Biochemist: Which surface of the target, a YCII-related domain-containing protein from Pseudomonadota, does this nanobody cover?

The target sequence: MPVWADYKKQAEERGSLACEMFAVISTPVEPPEKLREVLPDHLKYQSELEKEGKLVMAGPLSDLSGTQMEGVGLIIYRASTLEQATQMANMDPMHSSGTRSYTIQRWLVNEGSFQIDIKFAAQRVSI

The starting binder: DVQLQASGGGSVQAGGSLRLSCVASQNIDSFVSIGWYRQVPGSQRERVALILNGRPLYAGSVEGRFTISRDNAKNSIYLQMNNLKPEDSAVYYCRAVNPYQYWGQGTQVTVSS

Modelled complex:
């Protein structure tokens, strides 16, 4: 198993994007009513990160069957280091209040694409 | 760095009261979250009561019996614990976040039946 830094260097040398992001898996540890108490603070925090360009995307995950919403979330941060990303996760009101627990990992984005539809006269952007 | 000093633990009979204090090295409003967790041996620390962005939140097991408050002039938070039960016996920890998680040393609360 290669060291992360060596793998990243190899990916860069192969011409991959090798853009490091940070994946947070956020899991509830309190009942739904306690989560609802914190949800407005969380959404405000997420909006602030989005405006600063630090929140790449966020949303819930299904269970493994794909049929149930059990409250686990995926959050992708843009940050310079794992330490900075961990500080961002700590400052999320869901995590700082002890309402959710989380794990965080480096995510090396090597390939992929976005498609963006921009309609000039309609002044509309679609993904 | 943030320092947290917890005090006020002790022994009390069931139905009694105790007041915990936590003195922080900086203003209480500088933390996104500050409050109390507790731990019994062999278990994980559990949330008891905290202040999130100035608003108090409580664990269901203590709601109506415990009250968290703050005194910004003294850089302190307090936990008033009323109608104590043997199940409230634990080590109580003060915790604050901005942006690291900071923990104080624990203070023992023992409630005898």
């Amino acid at each position: 198993m290669p060291v992360w830094a060596d793998y990243k260097k190899q990916a860069e040398e192969r011409g991959s994007l090798a853009c490091e992001m940070f994946a947070v898996i956020s899991t509830p540890v309190e009942p739904p009513e306690k989560l609802r108490e914190v949800l407005p603070d969380h959404l405000k925090y997420q909006s602030e990160l989005e405006k600063e360009g630090k929140l790449v995307m966020a949303g819930p995950l299904s269970d493994l069957s794909g049929t149930q919403m059990e409250g686990v979330g995926l959050i992708i941060y843009r940050a310079s280091t794992l330490e900075q990303a961990t500080q961002m996760a700590n400052m999320d009101p869901m995590h700082s209040s002890g309402t959710r627990s989380y794990t965080i990992q480096r995510w090396l984005v090597n390939e992929g694409s976005f498609q963006i539809d921009i309609k000039f006269a309609a002044q509309r952007v679609s993904i | 760095d943030v320092q947290l000093q917890a005090s006020g633990g002790g022994s009390v009979q069931a139905g009694g009261s105790l007041r915990l204090s936590c003195v922080a090295s900086q203003n209480i409003d500088s933390f996104v979250s500050i409050g109390w967790y507790r731990q019994v041996p062999g278990s994980q620390r559990e949330r008891v009561a905290l202040i999130l962005n100035g608003r108090p939140l409580y664990a269901g097991s203590v709601e109506g019996r415990f009250t968290i408050s703050r005194d910004n002039a003294k850089n302190s938070i307090y936990l008033q614990m009323n109608n104590l039960k043997p199940e409230d016996s634990a080590v109580y920890y003060c915790r604050a976040v901005n942006p690291y998680q900071y923990w104080g040393q624990g203070t023992q609360v023992t409630v005898s039946s």

Structural biologist: A mostly helical one. The target offers a charged patch of E30, K34, E37 and D41 around V38, and a largely polar stretch from E83 to T99. Numbering is sequential along each chain, with no antibody scheme. All structures and outcomes here are computed, and none is confirmed by experiment. Each candidate is made from the best design so far, the template.

Biochemist: For binding, is the L57F and V97M candidate an upgrade or a downgrade?

Structural biologist: A large predicted downgrade. In the template, L57 rests against the target's E37, and V97 against its N90 and S96. The candidate has no reliable placement, so its contacts are unknown. Either larger side chain might crowd the interface.

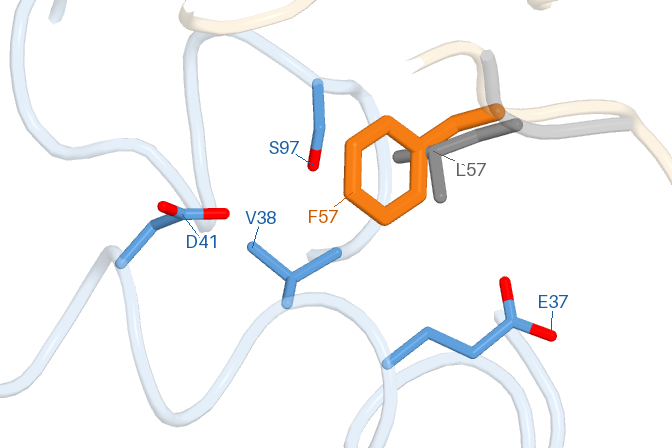
L57F near target E37, V38, D41 and S97, with the old side chain gray, the new one orange and target residues blue. Only one of the repeated predictions is pictured each time, with dashes for its possible hydrogen bonds; a bond that most other predictions lack is treated as absent in the text.

Biochemist: What's the predicted effect of N98D with P99E?

Structural biologist: Neutral, so the template stays. In CDR3, position 98 only grazes the target either way. Glutamate, like proline, lies against target Q87 and M91 and hydrogen-bonds to N90 through its backbone, which may explain the tolerance.

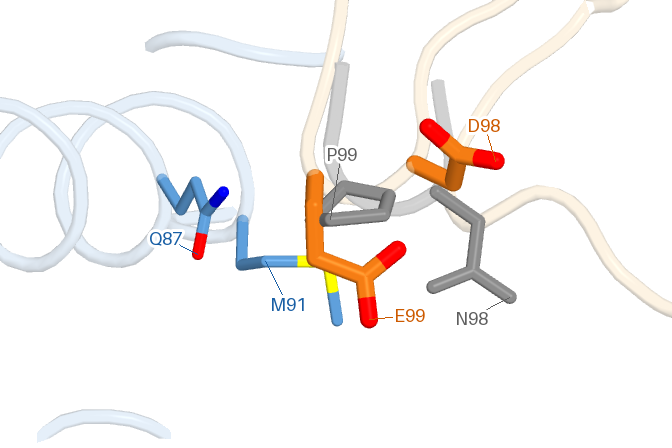
P99E and N98D beside target Q87 and M91.

Biochemist: I wonder whether V32Q, N98I and Q101T make a weaker binder.

Structural biologist: Yes, much weaker in the prediction. Q32 in CDR1 keeps valine's contact with target M91 and adds hydrogen bonds to that residue's backbone and to S96. I98 has no steady partner, T101 stays marginal, and the binder's L52 loses target V38. Those mixed changes don't readily explain so large a drop.

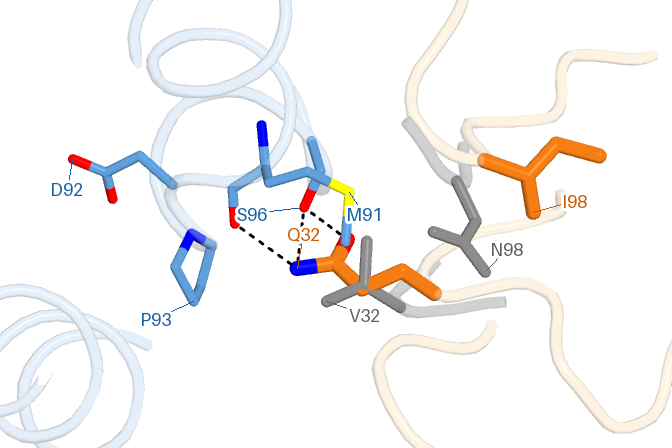
V32Q and N98I with target M91, D92, P93 and S96.

Biochemist: Would adding R55I and A59H to the template improve it?

Structural biologist: No, a major setback is predicted, with no dependable pose. In CDR2, A59 only brushes target K34, but R55 forms a salt bridge with target D41 and a hydrogen bond to the E37 backbone. Isoleucine's side chain can do neither, a plausible cost, though histidine may contribute.

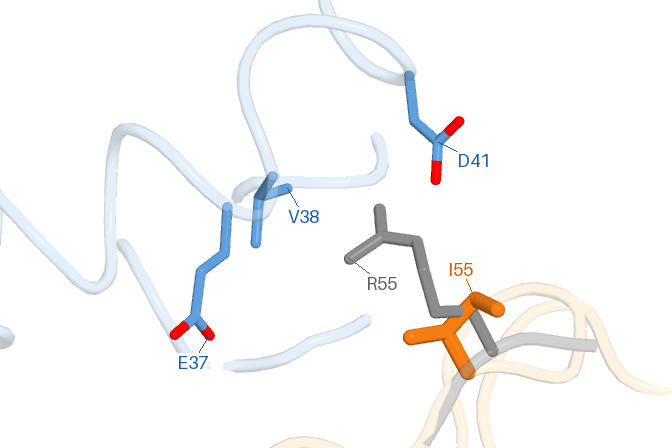
R55I near target E37, V38 and D41.

Biochemist: Is L57V with Y58W an upgrade or a downgrade?

Structural biologist: A computed downgrade. The shorter valine hardly reaches target E37, where leucine sits snugly, while W58 keeps tyrosine's backbone hydrogen bond to target K34. Lost packing is a possible cause, but the swaps aren't separated.

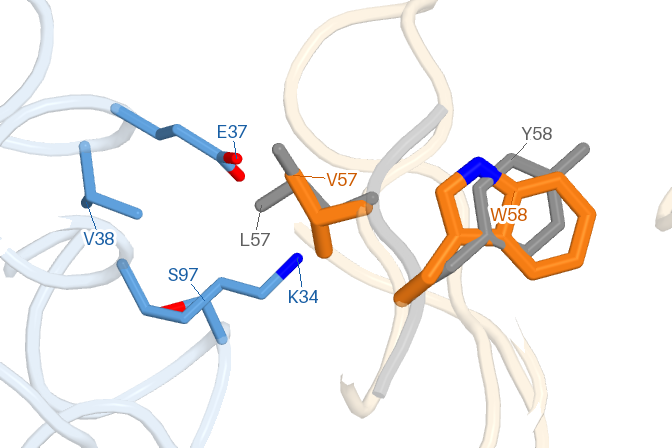
L57V and Y58W with target K34, E37, V38 and S97.

Biochemist: What's the expected effect of S33T with Y58E?

Structural biologist: Negative. T33 keeps serine's hydrogen bond to the target's S96 backbone and also touches its S97, and E58 keeps the backbone bond to target K34. However, K34 loses its salbridge partner, binder E63, and lies near the like-charged binder R47. Binder L52 also leaves target S97. The cost may therefore lie with the neighbours.

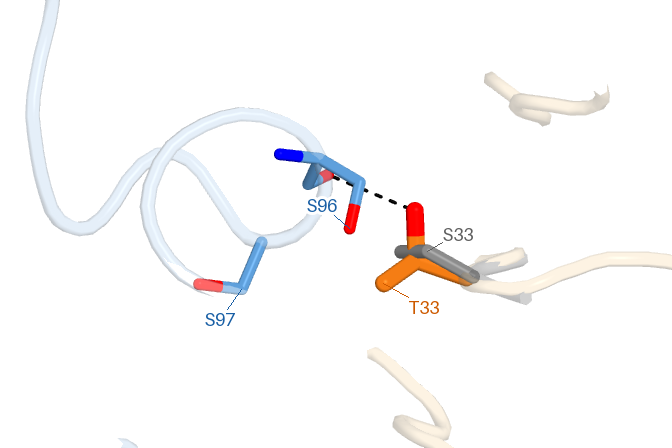
S33T beside target S96 and S97.

Biochemist: Can you tell me whether A59T with P99E weakens binding?

Structural biologist: It's predicted to strengthen it, in fact, and this becomes the template. Where alanine merely skims target K34, threonine hydrogen-bonds to target E30. E99 preserves proline's contacts. Elsewhere, binder V32 gains packing against target S96, while binder L57 and Y100 lose some. Since P99E is neutral alongside N98D, threonine's hydroxyl seems the likelier contributor, though it never appears as a lone swap.

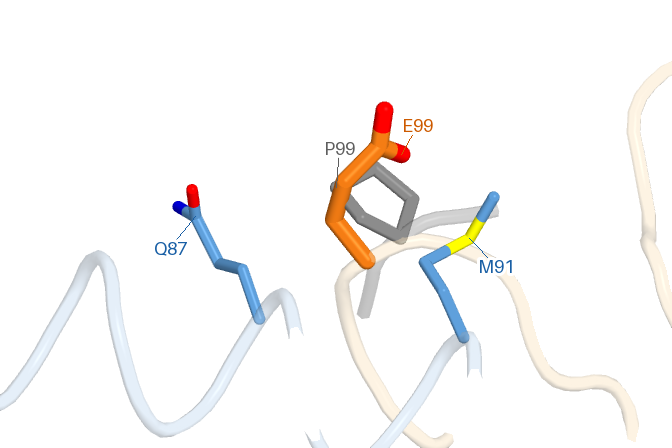
P99E beside target Q87 and M91.

Biochemist: Would trading that template for the L52Q and V97R candidate help?

Structural biologist: No, it's a severe computed setback, and the binder can't be placed with confidence. In the template, L52 nestles among target V38, P93 and S97, and V97 meets target N90 and S96. A polar amide may suit the first, largely nonpolar site poorly, and a long, charged arginine may not fit the second.

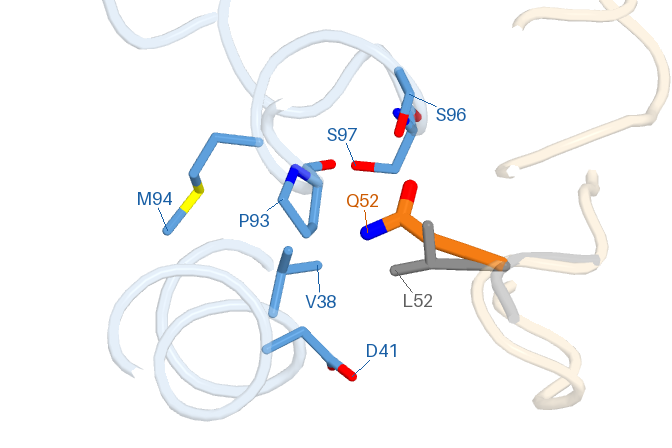
L52Q, laid onto the template's pose, with target V38, D41, P93 and S97.

Biochemist: S33Y with V97S: upgrade or downgrade?

Structural biologist: A steep downgrade in predicted binding, again without a trustworthy pose. The binder's S33 and V97 both lie against target S96 in the template. Tyrosine may be too bulky there, while serine would give up valine's nonpolar surface.

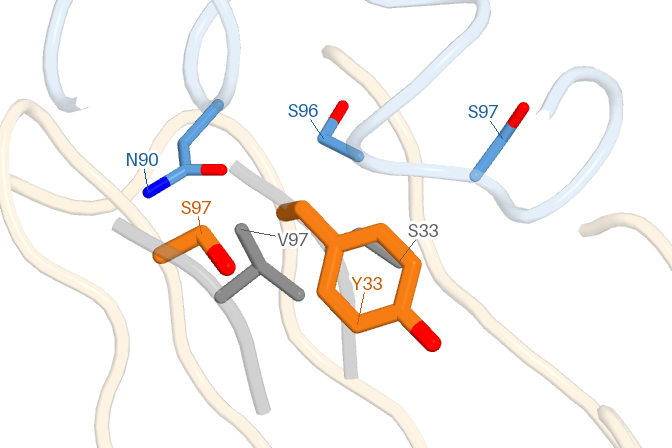
S33Y and V97S near target N90, S96 and S97.

Biochemist: Briefly, what do L52P and E99T do to modelled binding?

Structural biologist: The effect is strongly negative. Threonine keeps glutamate's contacts, but proline gives up leucine's hold on target V38 and P93 and scarcely reaches S97. The salt bridge from binder R55 to target D41 also disappears. That suggests trouble in CDR2, where proline could also distort the backbone.

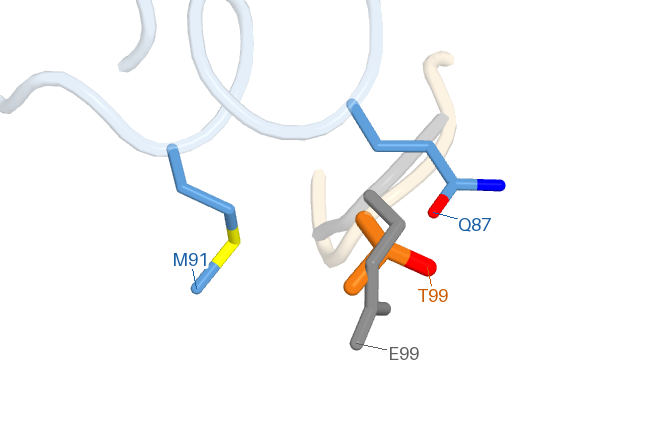
E99T beside target Q87 and M91.

Biochemist: Might R55H with Y100F make this a weaker binder?

Structural biologist: Yes, weaker as modelled. Histidine only grazes target D41, losing arginine's salt bridge and its bond to the target's E37 backbone. Phenylalanine leans on target Q87 but lacks the hydroxyl for tyrosine's hydrogen bonds to E83 and Q87. Either polar loss could matter.

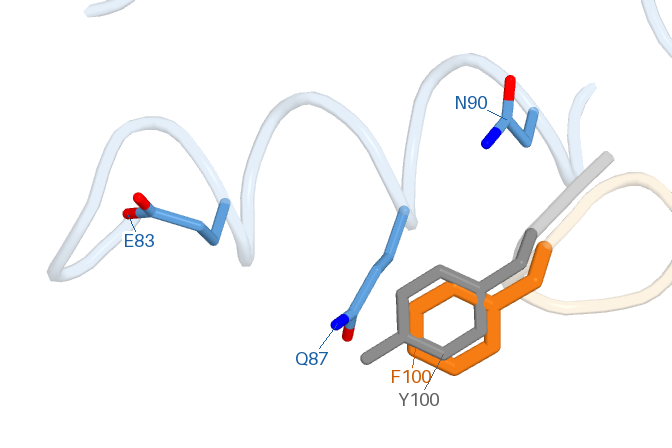
Y100F with target E83, Q87 and N90.

Biochemist: Would bringing in S33A and R95K improve on the template?

Structural biologist: Yes, a predicted improvement, and both carry forward. The binder's S33 and R95 each hydrogen-bond to the target's S96 backbone, and both bonds go. Alanine still sits against S96, lysine has no stable target contact, and binder R47 gains packing on target G98. The contacts don't clearly explain the gain. Perhaps the old bonds fail to repay the cost of stripping water from those polar groups.

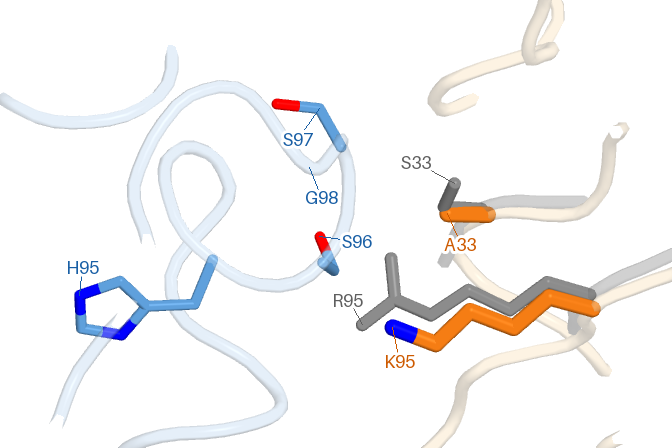
S33A and R95K near target H95, S96, S97 and G98.

Biochemist: Does Y58T with T59I count as an upgrade or a downgrade?

Structural biologist: A downgrade, by prediction. Position 58 retains its backbone bond to target K34. Isoleucine settles against that lysine but forfeits threonine's hydrogen bond to target E30. Several other contacts shift, so a preference for a hydroxyl at 59 is only an inference.

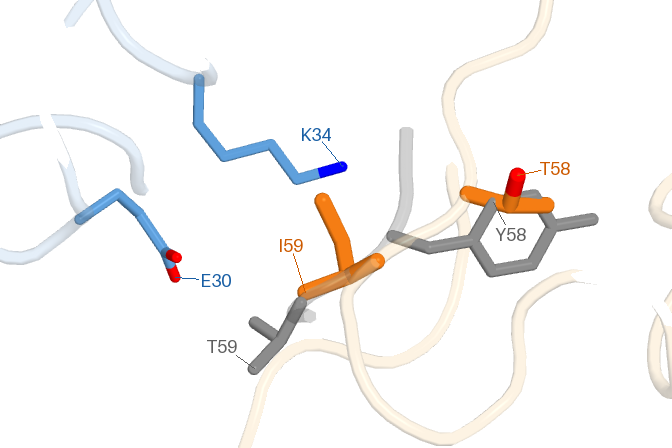
T59I and Y58T beside target E30 and K34.

Biochemist: A verdict on the computed effect of L50A, N53S and N98D?

Structural biologist: Positive, and all three join the template. Alanine largely gives up leucine's contact with target S97, position 53 still has no steady partner, and 98 remains peripheral. Meanwhile binder L52 gains packing against target D41, and binder L57 against target V38. A smaller residue at 50 may let CDR2 settle closer, but no single swap can take the credit.

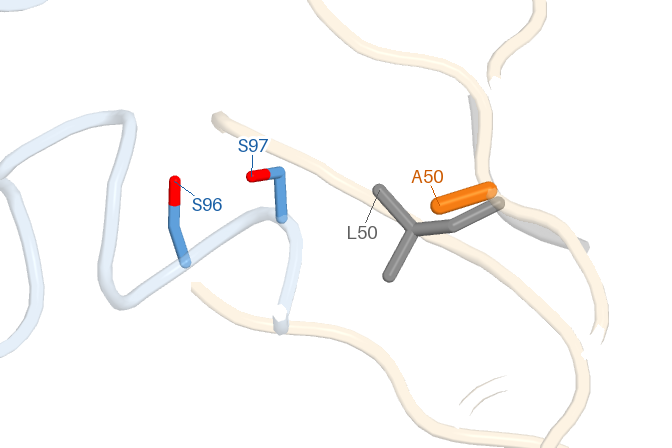
L50A beside target S96 and S97.

Biochemist: I wonder if R55W with Y58R weakens binding.

Structural biologist: Yes, it's expected to be far weaker, and no convincing pose emerges. Tryptophan can't replace arginine's charge pairing with target D41. Y58 bonds to target K34 through its backbone, so arginine there might also bring two positive charges together.

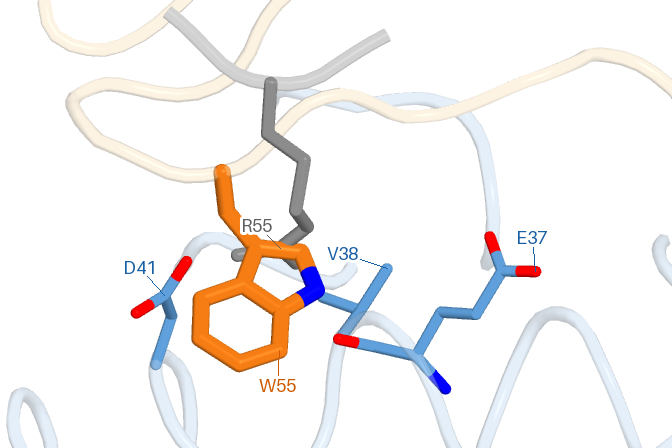
R55W near target E37, V38 and D41.

Biochemist: Would replacing the template with the L57S and Y58F candidate improve things?

Structural biologist: No, a large predicted setback. Serine trades leucine's packing against target V38 for a hydrogen bond to target E37, and F58 keeps the backbone bond to target K34. Hydrogen bonds from binder R47 to target T99 and from binder T59 to target E30 vanish. One new bond apparently can't offset those losses.

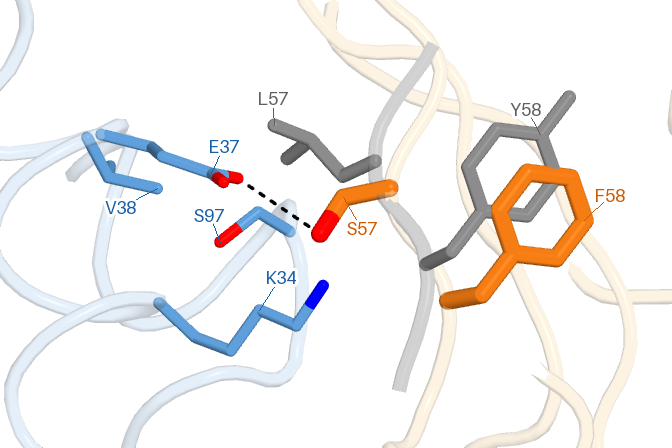
L57S and Y58F with target K34, E37, V38 and S97.

Biochemist: Which design comes out best overall?

Structural biologist: The one carrying S33A, L50A, N53S, A59T, R95K, N98D and P99E. Its predicted binding is far better than the starting design's, and its interface is modelled with confidence.

Its sequence: DVQLQASGGGSVQAGGSLRLSCVASQNIDSFVAIGWYRQVPGSQRERVAAILSGRPLYTGSVEGRFTISRDNAKNSIYLQMNNLKPEDSAVYYCKAVDEYQYWGQGTQVTVSS

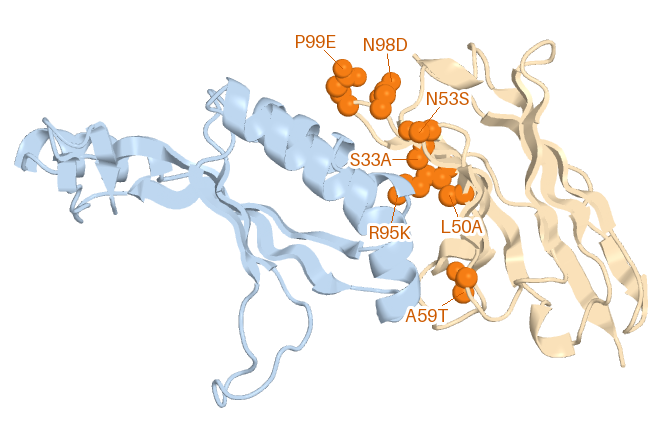
The whole final complex, with the target pale blue, the binder pale orange and side chains that differ from the start as orange spheres.

Biochemist: So what does this target want from a binder?

Structural biologist: At the charged patch, the predictions favor complementary partners: binder R55 for target D41, binder T59 and framework R47 for target E30, and framework E63 for target K34. They also favor leucines at binder 52 and 57 to cover target V38, with L52 reaching P93 as well.

Along the other stretch, they favor compact nonpolar side chains, binder V32, A33 and V97, around target S96. Binder Y100 supplies hydrogen bonds to target E83 and Q87, while binder Q101 and the backbone of position 99 bond to target N90. Proline and glutamate both appear to fit at 99.

Because the swaps come in groups, individual preferences remain inferences. Still, the predictions argue against removing the charge at binder 55, putting bulk at 33, or replacing L52, L57, Y58 or V97. They favor preserving the close nonpolar fit and the charge pairs over simply adding hydrogen bonds.